# Nanobody variants against a bacterial muconolactone isomerase domain-containing protein

The target was a bacterial muconolactone isomerase domain-containing protein.

Target sequence: MALFAVLATQAPAAGEREVFLRRLPEGFAYTKELVDKGVIRHSWIRVGASGGLNIYDVDSHEELLSVLYSNPVSPHLRFEVIPLAEPESFDPAAYLSKWNAKTRNDSVGEAAHVH

Starting nanobody, numbered sequentially along the chain: EVQLVESGGGLVQPGRSLTLSCAASGFTVRRLRMGWYRQAPGKQRELVAAIVSEKIEYADSVKGRFTISRDNAKNSIYLQMNSLRPEDTALYYCAAKPINRWSKDWWGQGTQVTVSS

A model of the two together, with the target as the first chain:
């Protein structure tokens, strides 16, 4: 399992805006099917940009690629993909402890080297 | 096509055990909130147990007696029901509930559990 935030921006080529708008309902229907099946965990319309933000739950980069470009309106979309991890995957206290141990060992080693 | 198929219901004596199964197709059970609900005659449908990701929730009336589990390889969920009581008599439903509020729920047709002497 891998999580990705994907920012989609509407970017139809010149002369393709009407084609894009006519197909947009198909794009929303496709997205809803993914949401219904949990492939998209969360879906939002971006208030400050023409597009959306979706959180994908997939099993590989290859699945994400297939899912994104199976969208009927994907020829008119630009995607920015942000890999995600759960906050629990990182323990700040454990990280700090390992960092302090390495720094202390390096300092001891450097002091021994100087002496 | 989404389908949820329950099995394992039946008539049992108080104190005995049953295992319910729910086989899912058309989606992957690990991606949704999966659960068991029950409806006794003349009562409203109530949650029995649910599993989403690694989090499990039980109704107070079944805690310690019932165990929900998920098998991703078989795309199925189960309900192990121990120490059954007459008040557990109900039609038991498997349900898949997406997290997103604009998504629809899916329900099985239910499997009857009857606990009587």
């Amino acid at each position: 399992m891998a999580l990705f935030a994907v920012l989609a921006t509407q970017a139809p080529a010149a002369g393709e805006r009407e084609v894009f708008l006519r197909r947009l309902p198909e794009g929303f229907a496709y997205t809803k099917e993914l949401v219904d099946k949990g492939v998209i965990r969360h879906s939002w319309i971006r208030v400050g940009a023409s597009g959306g933000l979706n959180i994908y739950d997939v099993d590989s980069h290859e699945e994400l690629l297939s899912v994104l470009y199976s969208n009927p309106v994907s020829p008119h979309l630009r995607f920015e993909v942000i890999p995600l991890a759960e906050p629990e995957s990182f323990d700040p206290a454990a990280y700090l402890s390992k960092w302090n141990a390495k720094t202390r060992n390096d300092s001891v080693g450097e002091a021994a080297h100087v002496h | 096509e989404v389908q949820l198929v329950e099995s394992g219901g039946g008539l049992v004596q108080p104190g005995r055990s049953l295992t319910l199964s729910c086989a899912a197709s058309g989606f992957t059970v690990r991606r949704l909130r999966m659960g068991w609900y029950r409806q006794a005659p003349g009562k409203q449908r109530e949650l029995v147990a649910a599993i989403v990701s690694e989090k499990i929730e039980y109704a107070d009336s079944v805690k310690g007696r019932f165990t929900i589990s998920r098998d991703n390889a078989k795309n199925s969920i189960y309900l192990q029901m121990n120490s059954l009581r007459p008040e557990d008599t109900a039609l038991y439903y498997c349900a898949a509930k997406p997290i997103n509020r604009w998504s629809k729920d899916w329900w099985g047709q239910g499997t009857q559990v009857t606990v009587s002497s």

All structures and effects on binding described here were predicted by computation, and none was measured.

## 1. R30→A

The mutation R30→A, in CDR1 of the nanobody, sent computed binding far down. In the starting design, R30 formed salt bridges with target D57 and D59 and lay against target M1. Alanine has neither the charge nor the reach for those pairings, and the mutant could not be placed reliably on the target. The starting design remained the parent.

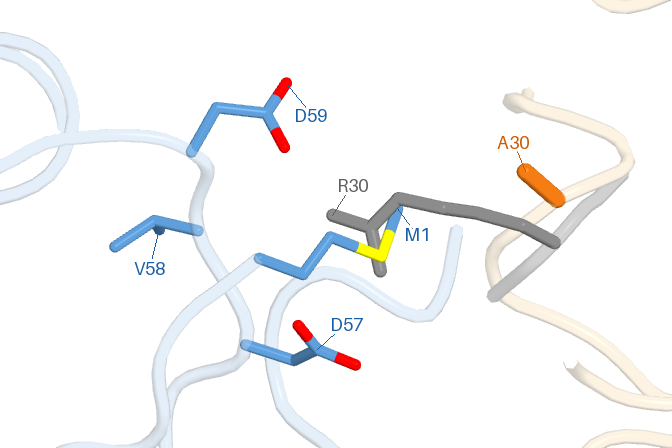
R30→A beside target M1, D57, V58 and D59, with the old side chain in gray, the new one in orange and target residues in blue. In every panel, a dashed line is a polar contact in that particular model; only those that persist from model to model count as bonds in the text.

## 2. I99→L

With I99→L in CDR3, predicted affinity rose, and this mutant became the parent. The isoleucine had only grazed target H42, and the leucine made no consistent contact at this stage, so the contacts did not explain the gain. Moving the side-chain branch away from the backbone may have suited the shape of the loop.

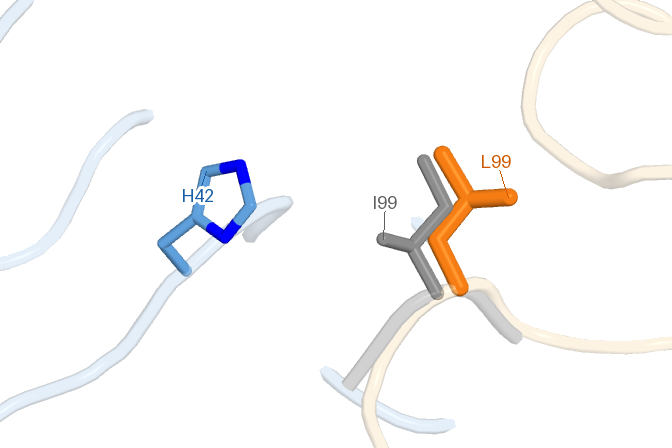
I99→L beside target H42.

## 3. R31→Y

The CDR1 mutant R31→Y scored far below the parent. R31 had paired with target D59 and E63 through salt bridges, hydrogen-bonded to the backbone of target D57, and rested against target G38 and V39. With tyrosine, no dependable binding arrangement emerged. A neutral ring probably could not replace a flexible, positive side chain between two carboxylates.

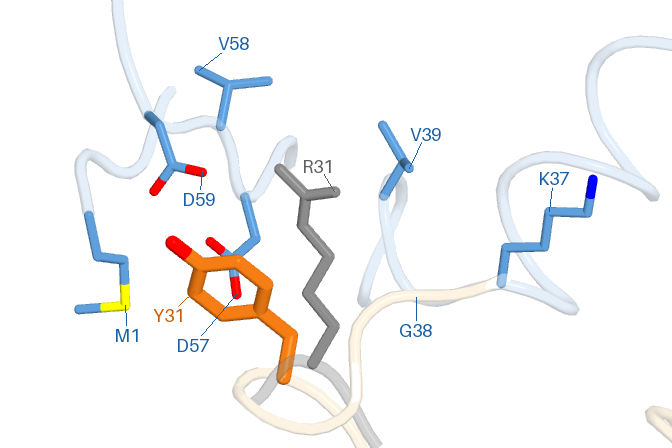
R31→Y, laid onto the parent's pose, with target M1, K37, G38, V39, D57, V58 and D59.

## 4. R31→S

R31→S made a far poorer predicted binder than the parent, and its position on the target was uncertain. Serine can donate a hydrogen bond, but it is too short to span the arginine's contacts and carries no charge. Since a small residue fared as badly as tyrosine, lost arginine interactions were a likelier cause than crowding alone.

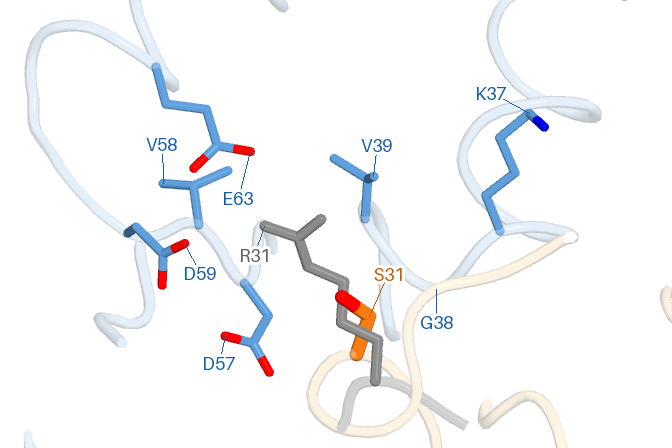
R31→S with target K37, G38, V39, D57, V58, D59 and E63.

## 5. F27→W

Predicted affinity fell steeply with F27→W in CDR1. The phenylalanine had lain against K37, in a target helix, and a lysine's methylene chain offers a ring some nonpolar surface. The mutant had no well-defined placement. Tryptophan is also aromatic, so its larger ring system may have been hard to accommodate.

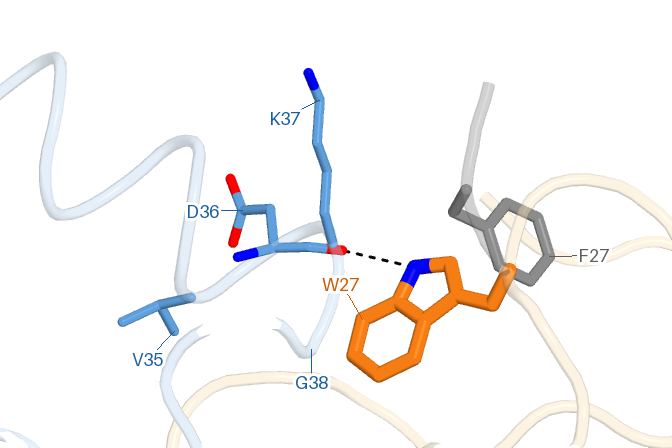
F27→W near target V35, D36, K37 and G38.

## 6. L32→T

L32→T, also in CDR1, scored far below the parent. Like F27, the nanobody's L32 had leaned on target K37. With threonine, the prediction did not settle on a bound arrangement. The shorter, more polar side chain plausibly removed nonpolar cover from the lysine, or disturbed the loop carrying R30 and R31.

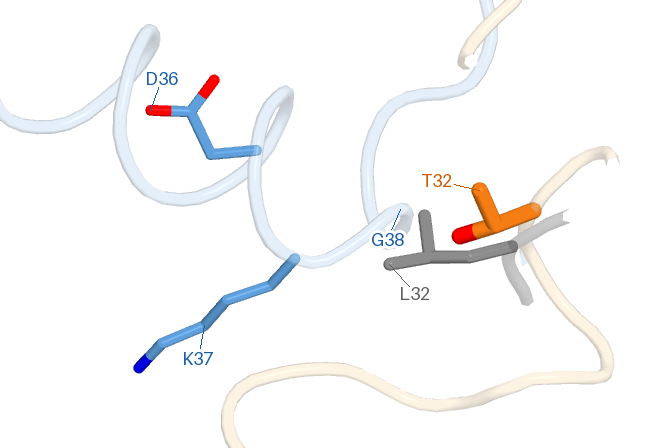
L32→T near target D36, K37 and G38.

## 7. F27→Q

Computed binding went down sharply with F27→Q. The ring that had met target K37 was gone, and no trustworthy complex was obtained. Glutamine is flexible and polar, so together with F27→W this suggested that the position needed both nonpolar character and a particular size.

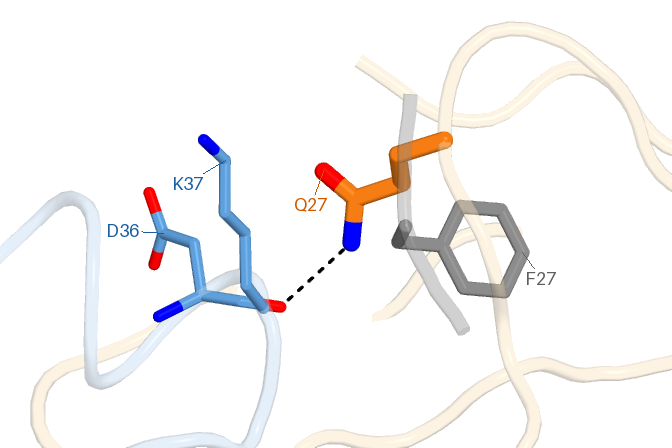
F27→Q beside target D36 and K37.

## 8. R30→Y

The mutant R30→Y was a much poorer predicted binder than the parent. Tyrosine supplied more bulk than alanine had, but it could not reproduce the salt bridges to target D57 and D59, and the nanobody again lacked a reliable placement. Both results pointed to a need for positive charge facing this acidic patch.

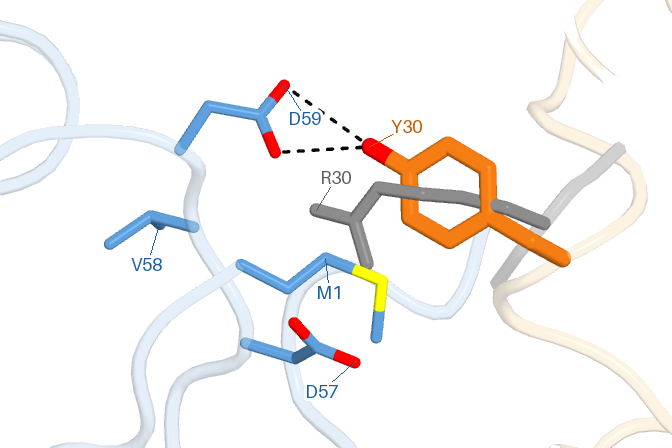
R30→Y with target M1, D57, V58 and D59.

## 9. S103→G

S103→G in CDR3 scored above the parent and was carried forward with I99→L. The serine had touched and hydrogen-bonded to target D36, whereas glycine only brushed target K32, V35 and D36. Its neighbours gained contacts: W102 now met target T31 and made a backbone hydrogen bond to target K32, and K104 made one to target D36. A backbone hydrogen bond from nanobody G26 to target K37 was lost. Glycine permits backbone angles that other residues disfavor, which may have let CDR3 settle more closely along the helix.

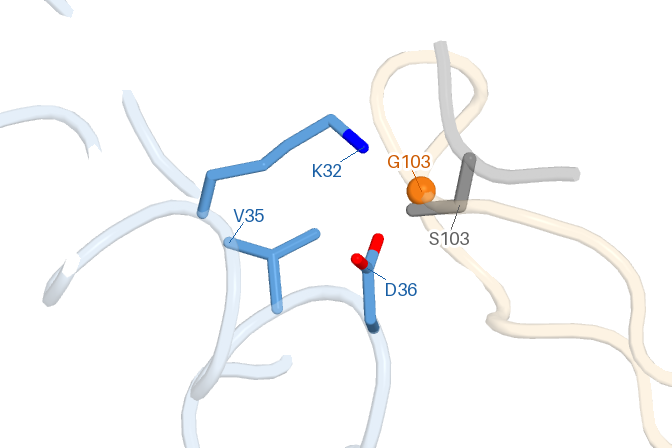
S103→G beside target K32, V35 and D36.

## 10. N100→S

Computed binding went up with N100→S in CDR3, making I99→L/S103→G/N100→S the parent. The asparagine had rested against target V35. In its place, S100 formed a hydrogen bond between its own backbone and that of R41, in a target strand. Nanobody K104 meanwhile lost its packing against target D36. The smaller side chain probably let the two backbones approach each other, a gain that appeared to outweigh the lost packing.

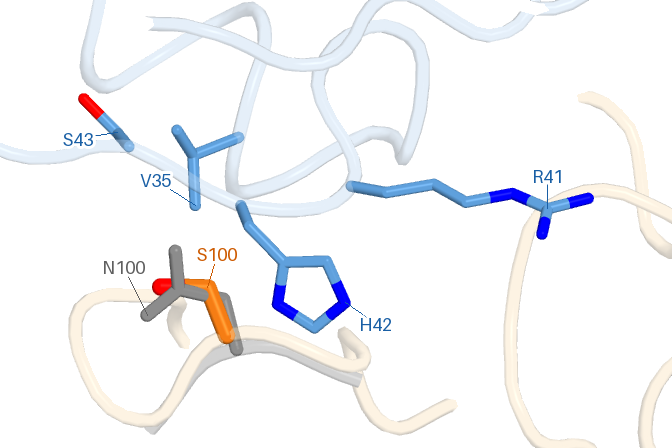
N100→S with target V35, R41, H42 and S43.

## 11. W102→N

Predicted affinity fell with W102→N in CDR3. In the parent, the tryptophan contacted target F28, T31, K32 and V35 on the helix and S43 on the strand, and its backbone hydrogen-bonded to target K32. Asparagine kept only a glancing contact with that lysine. A small amide apparently could not cover the surface spanned by the broad indole ring.

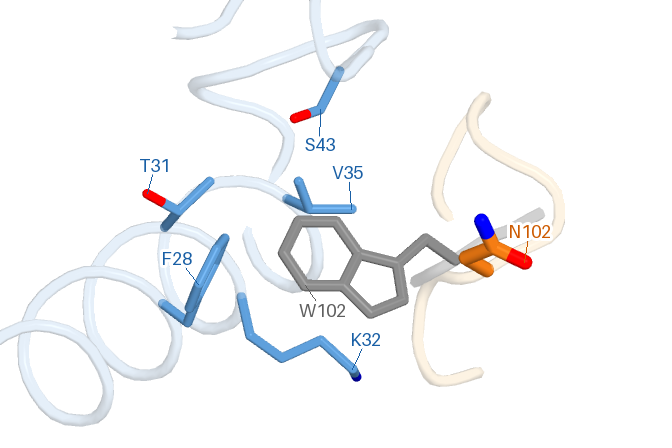
W102→N among target F28, T31, K32, V35 and S43.

## 12. W102→T

W102→T gave a poorer predicted binder than the parent. Threonine preserved the backbone hydrogen bond to target K32, and nanobody K104 regained its packing against target D36, but the tryptophan's packing was gone. Keeping the hydrogen bond was therefore not enough, which suggested that the ring itself mattered.

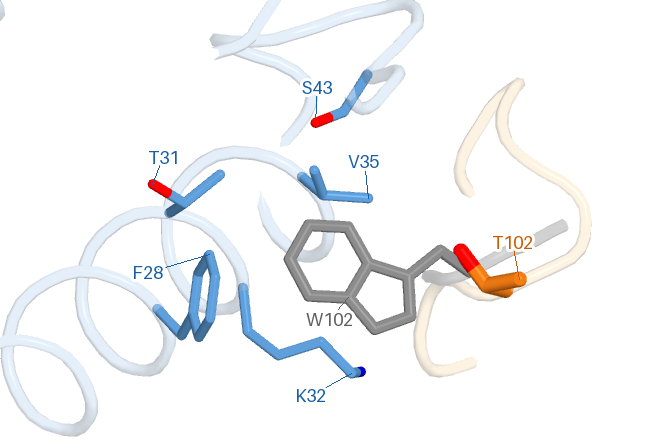
W102→T among target F28, T31, K32, V35 and S43.

## 13. K104→R

The CDR3 mutation K104→R left computed binding about unchanged, and the parent kept its lysine. Both residues made a backbone hydrogen bond to target D36, and arginine also lay against that aspartate. A bond made by the main chain should tolerate a similar side chain, and the added contact brought no evident benefit.

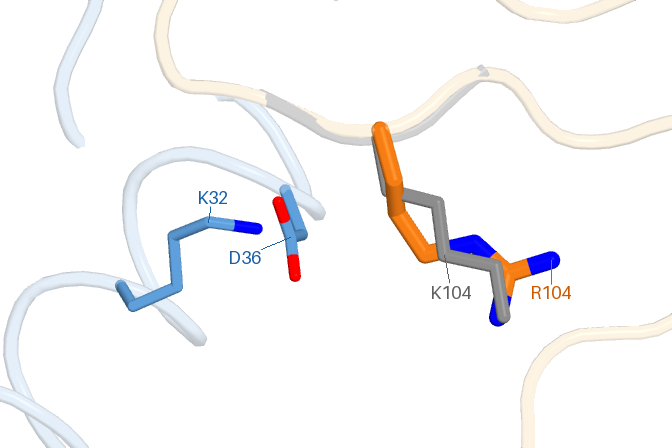
K104→R beside target K32 and D36.

## 14. W102→S

The mutant W102→S scored below the parent. Serine only skimmed target K32 and V35, leaving most of the tryptophan's footprint uncovered. All three smaller, polar replacements had lowered predicted affinity, consistent with a need for a large nonpolar surface between the target's helix and strand.

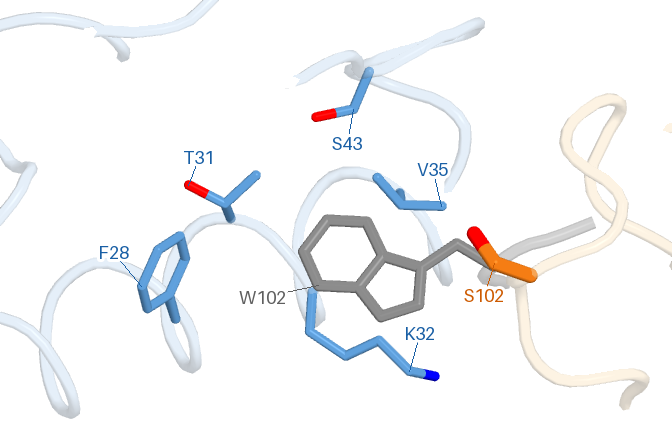
W102→S among target F28, T31, K32, V35 and S43.

## 15. F27→Y

With F27→Y, computed binding went down. Tyrosine still rested on target K37, but nanobody W106 lost both its packing against target D36 and its hydrogen bond to that residue's backbone. The added hydroxyl may have shifted the fit of neighbouring CDR3. The loss was milder than with tryptophan or glutamine, although those mutations had been made in an earlier parent.

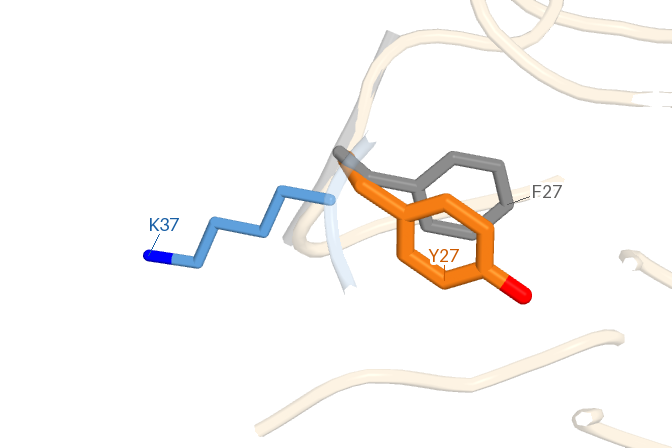
F27→Y beside target K37.

## 16. R31→W

R31→W caused a large fall in predicted affinity. Tryptophan lay against target G38, V39 and D57, but the salt bridges to target D59 and E63 and the hydrogen bond to the D57 backbone disappeared. Filling the space was insufficient. As with tyrosine and serine, the missing charge and polar bonds were the likely explanation.

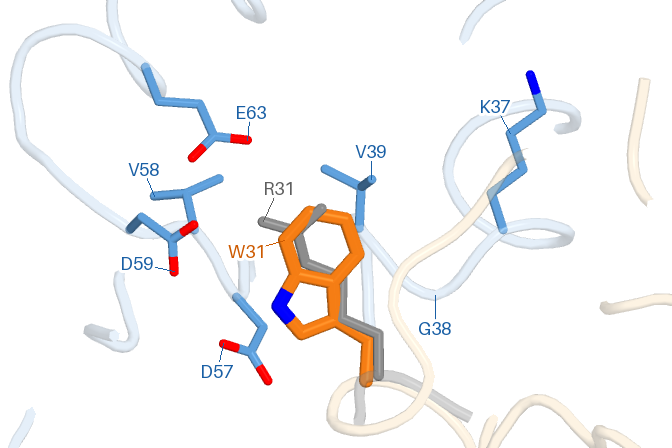
R31→W with target K37, G38, V39, D57, V58, D59 and E63.

## 17. R30→Y

R30→Y, now made in the parent with three CDR3 mutations, scored below that parent. Tyrosine kept the contact with target M1 and hydrogen-bonded to target D59, apparently a poor exchange for the arginine's salt bridges. The drop was smaller than in mutant 8, perhaps because the altered CDR3 helped hold the nanobody in place. The cost of a mutation thus depended on its background.

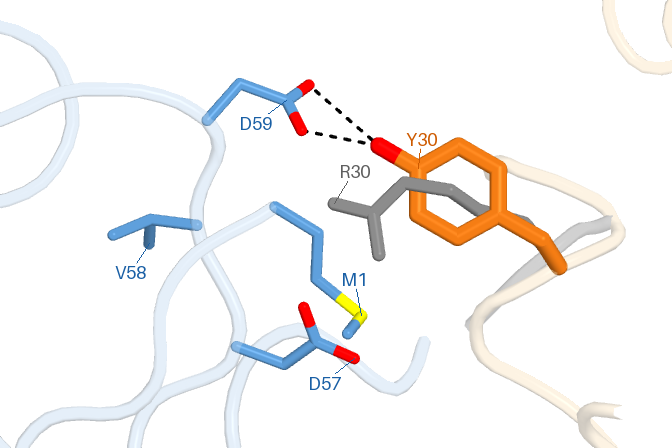
R30→Y beside target M1, D57, V58 and D59.

## 18. E57→D

The mutant E57→D, in the nanobody's CDR2, scored about level with the parent and was not retained. Neither side chain made a lasting contact with the target. Shortening a residue away from the contacts, while keeping its charge, would be expected to matter little.

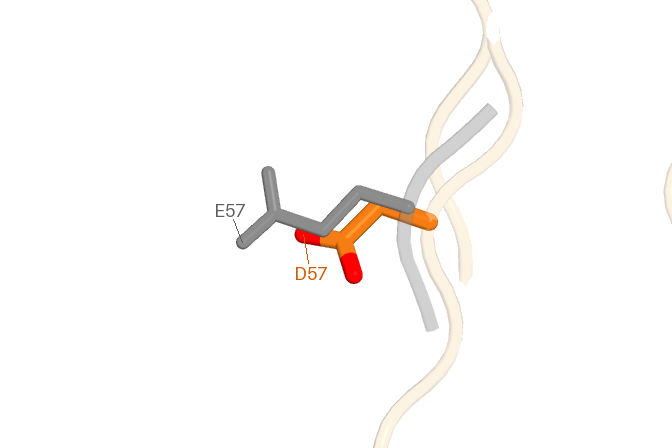
Nanobody E57→D, with no target residue close enough to be drawn.

## The best design and what the predictions favored

The best design was I99→L/N100→S/S103→G. It was a far better predicted binder than the starting nanobody, and its interface was modelled with confidence.

Final sequence: EVQLVESGGGLVQPGRSLTLSCAASGFTVRRLRMGWYRQAPGKQRELVAAIVSEKIEYADSVKGRFTISRDNAKNSIYLQMNSLRPEDTALYYCAAKPLSRWGKDWWGQGTQVTVSS

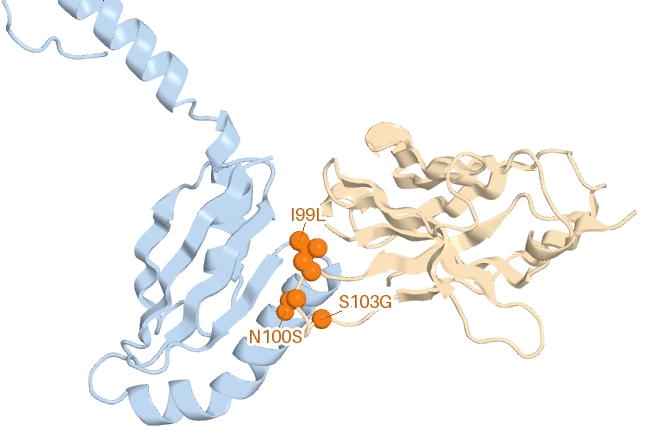
The whole final complex, with the target in pale blue, the nanobody in pale orange and side chains that differ from the start as orange spheres.

In CDR1, the predictions favored arginine at positions 30 and 31, facing the acidic patch of target D57, D59 and E63. Every neutral replacement tried there lowered computed binding, whether small or aromatic. They also favored nonpolar F27 and L32 against target K37, and disfavored added polarity at either position or a larger ring at 27.

In CDR3, they favored the large ring of W102 across target F28, T31, K32, V35 and S43, with small polar residues to be avoided there. On either side, smaller residues were preferred: S100, whose backbone bonded to target R41, and flexible G103. Leucine was preferred at 99 and lay against target R41 in the final complex, while the K104 backbone and W106 engaged target D36. Conservative changes at nanobody positions 104 and 57 offered no predicted advantage.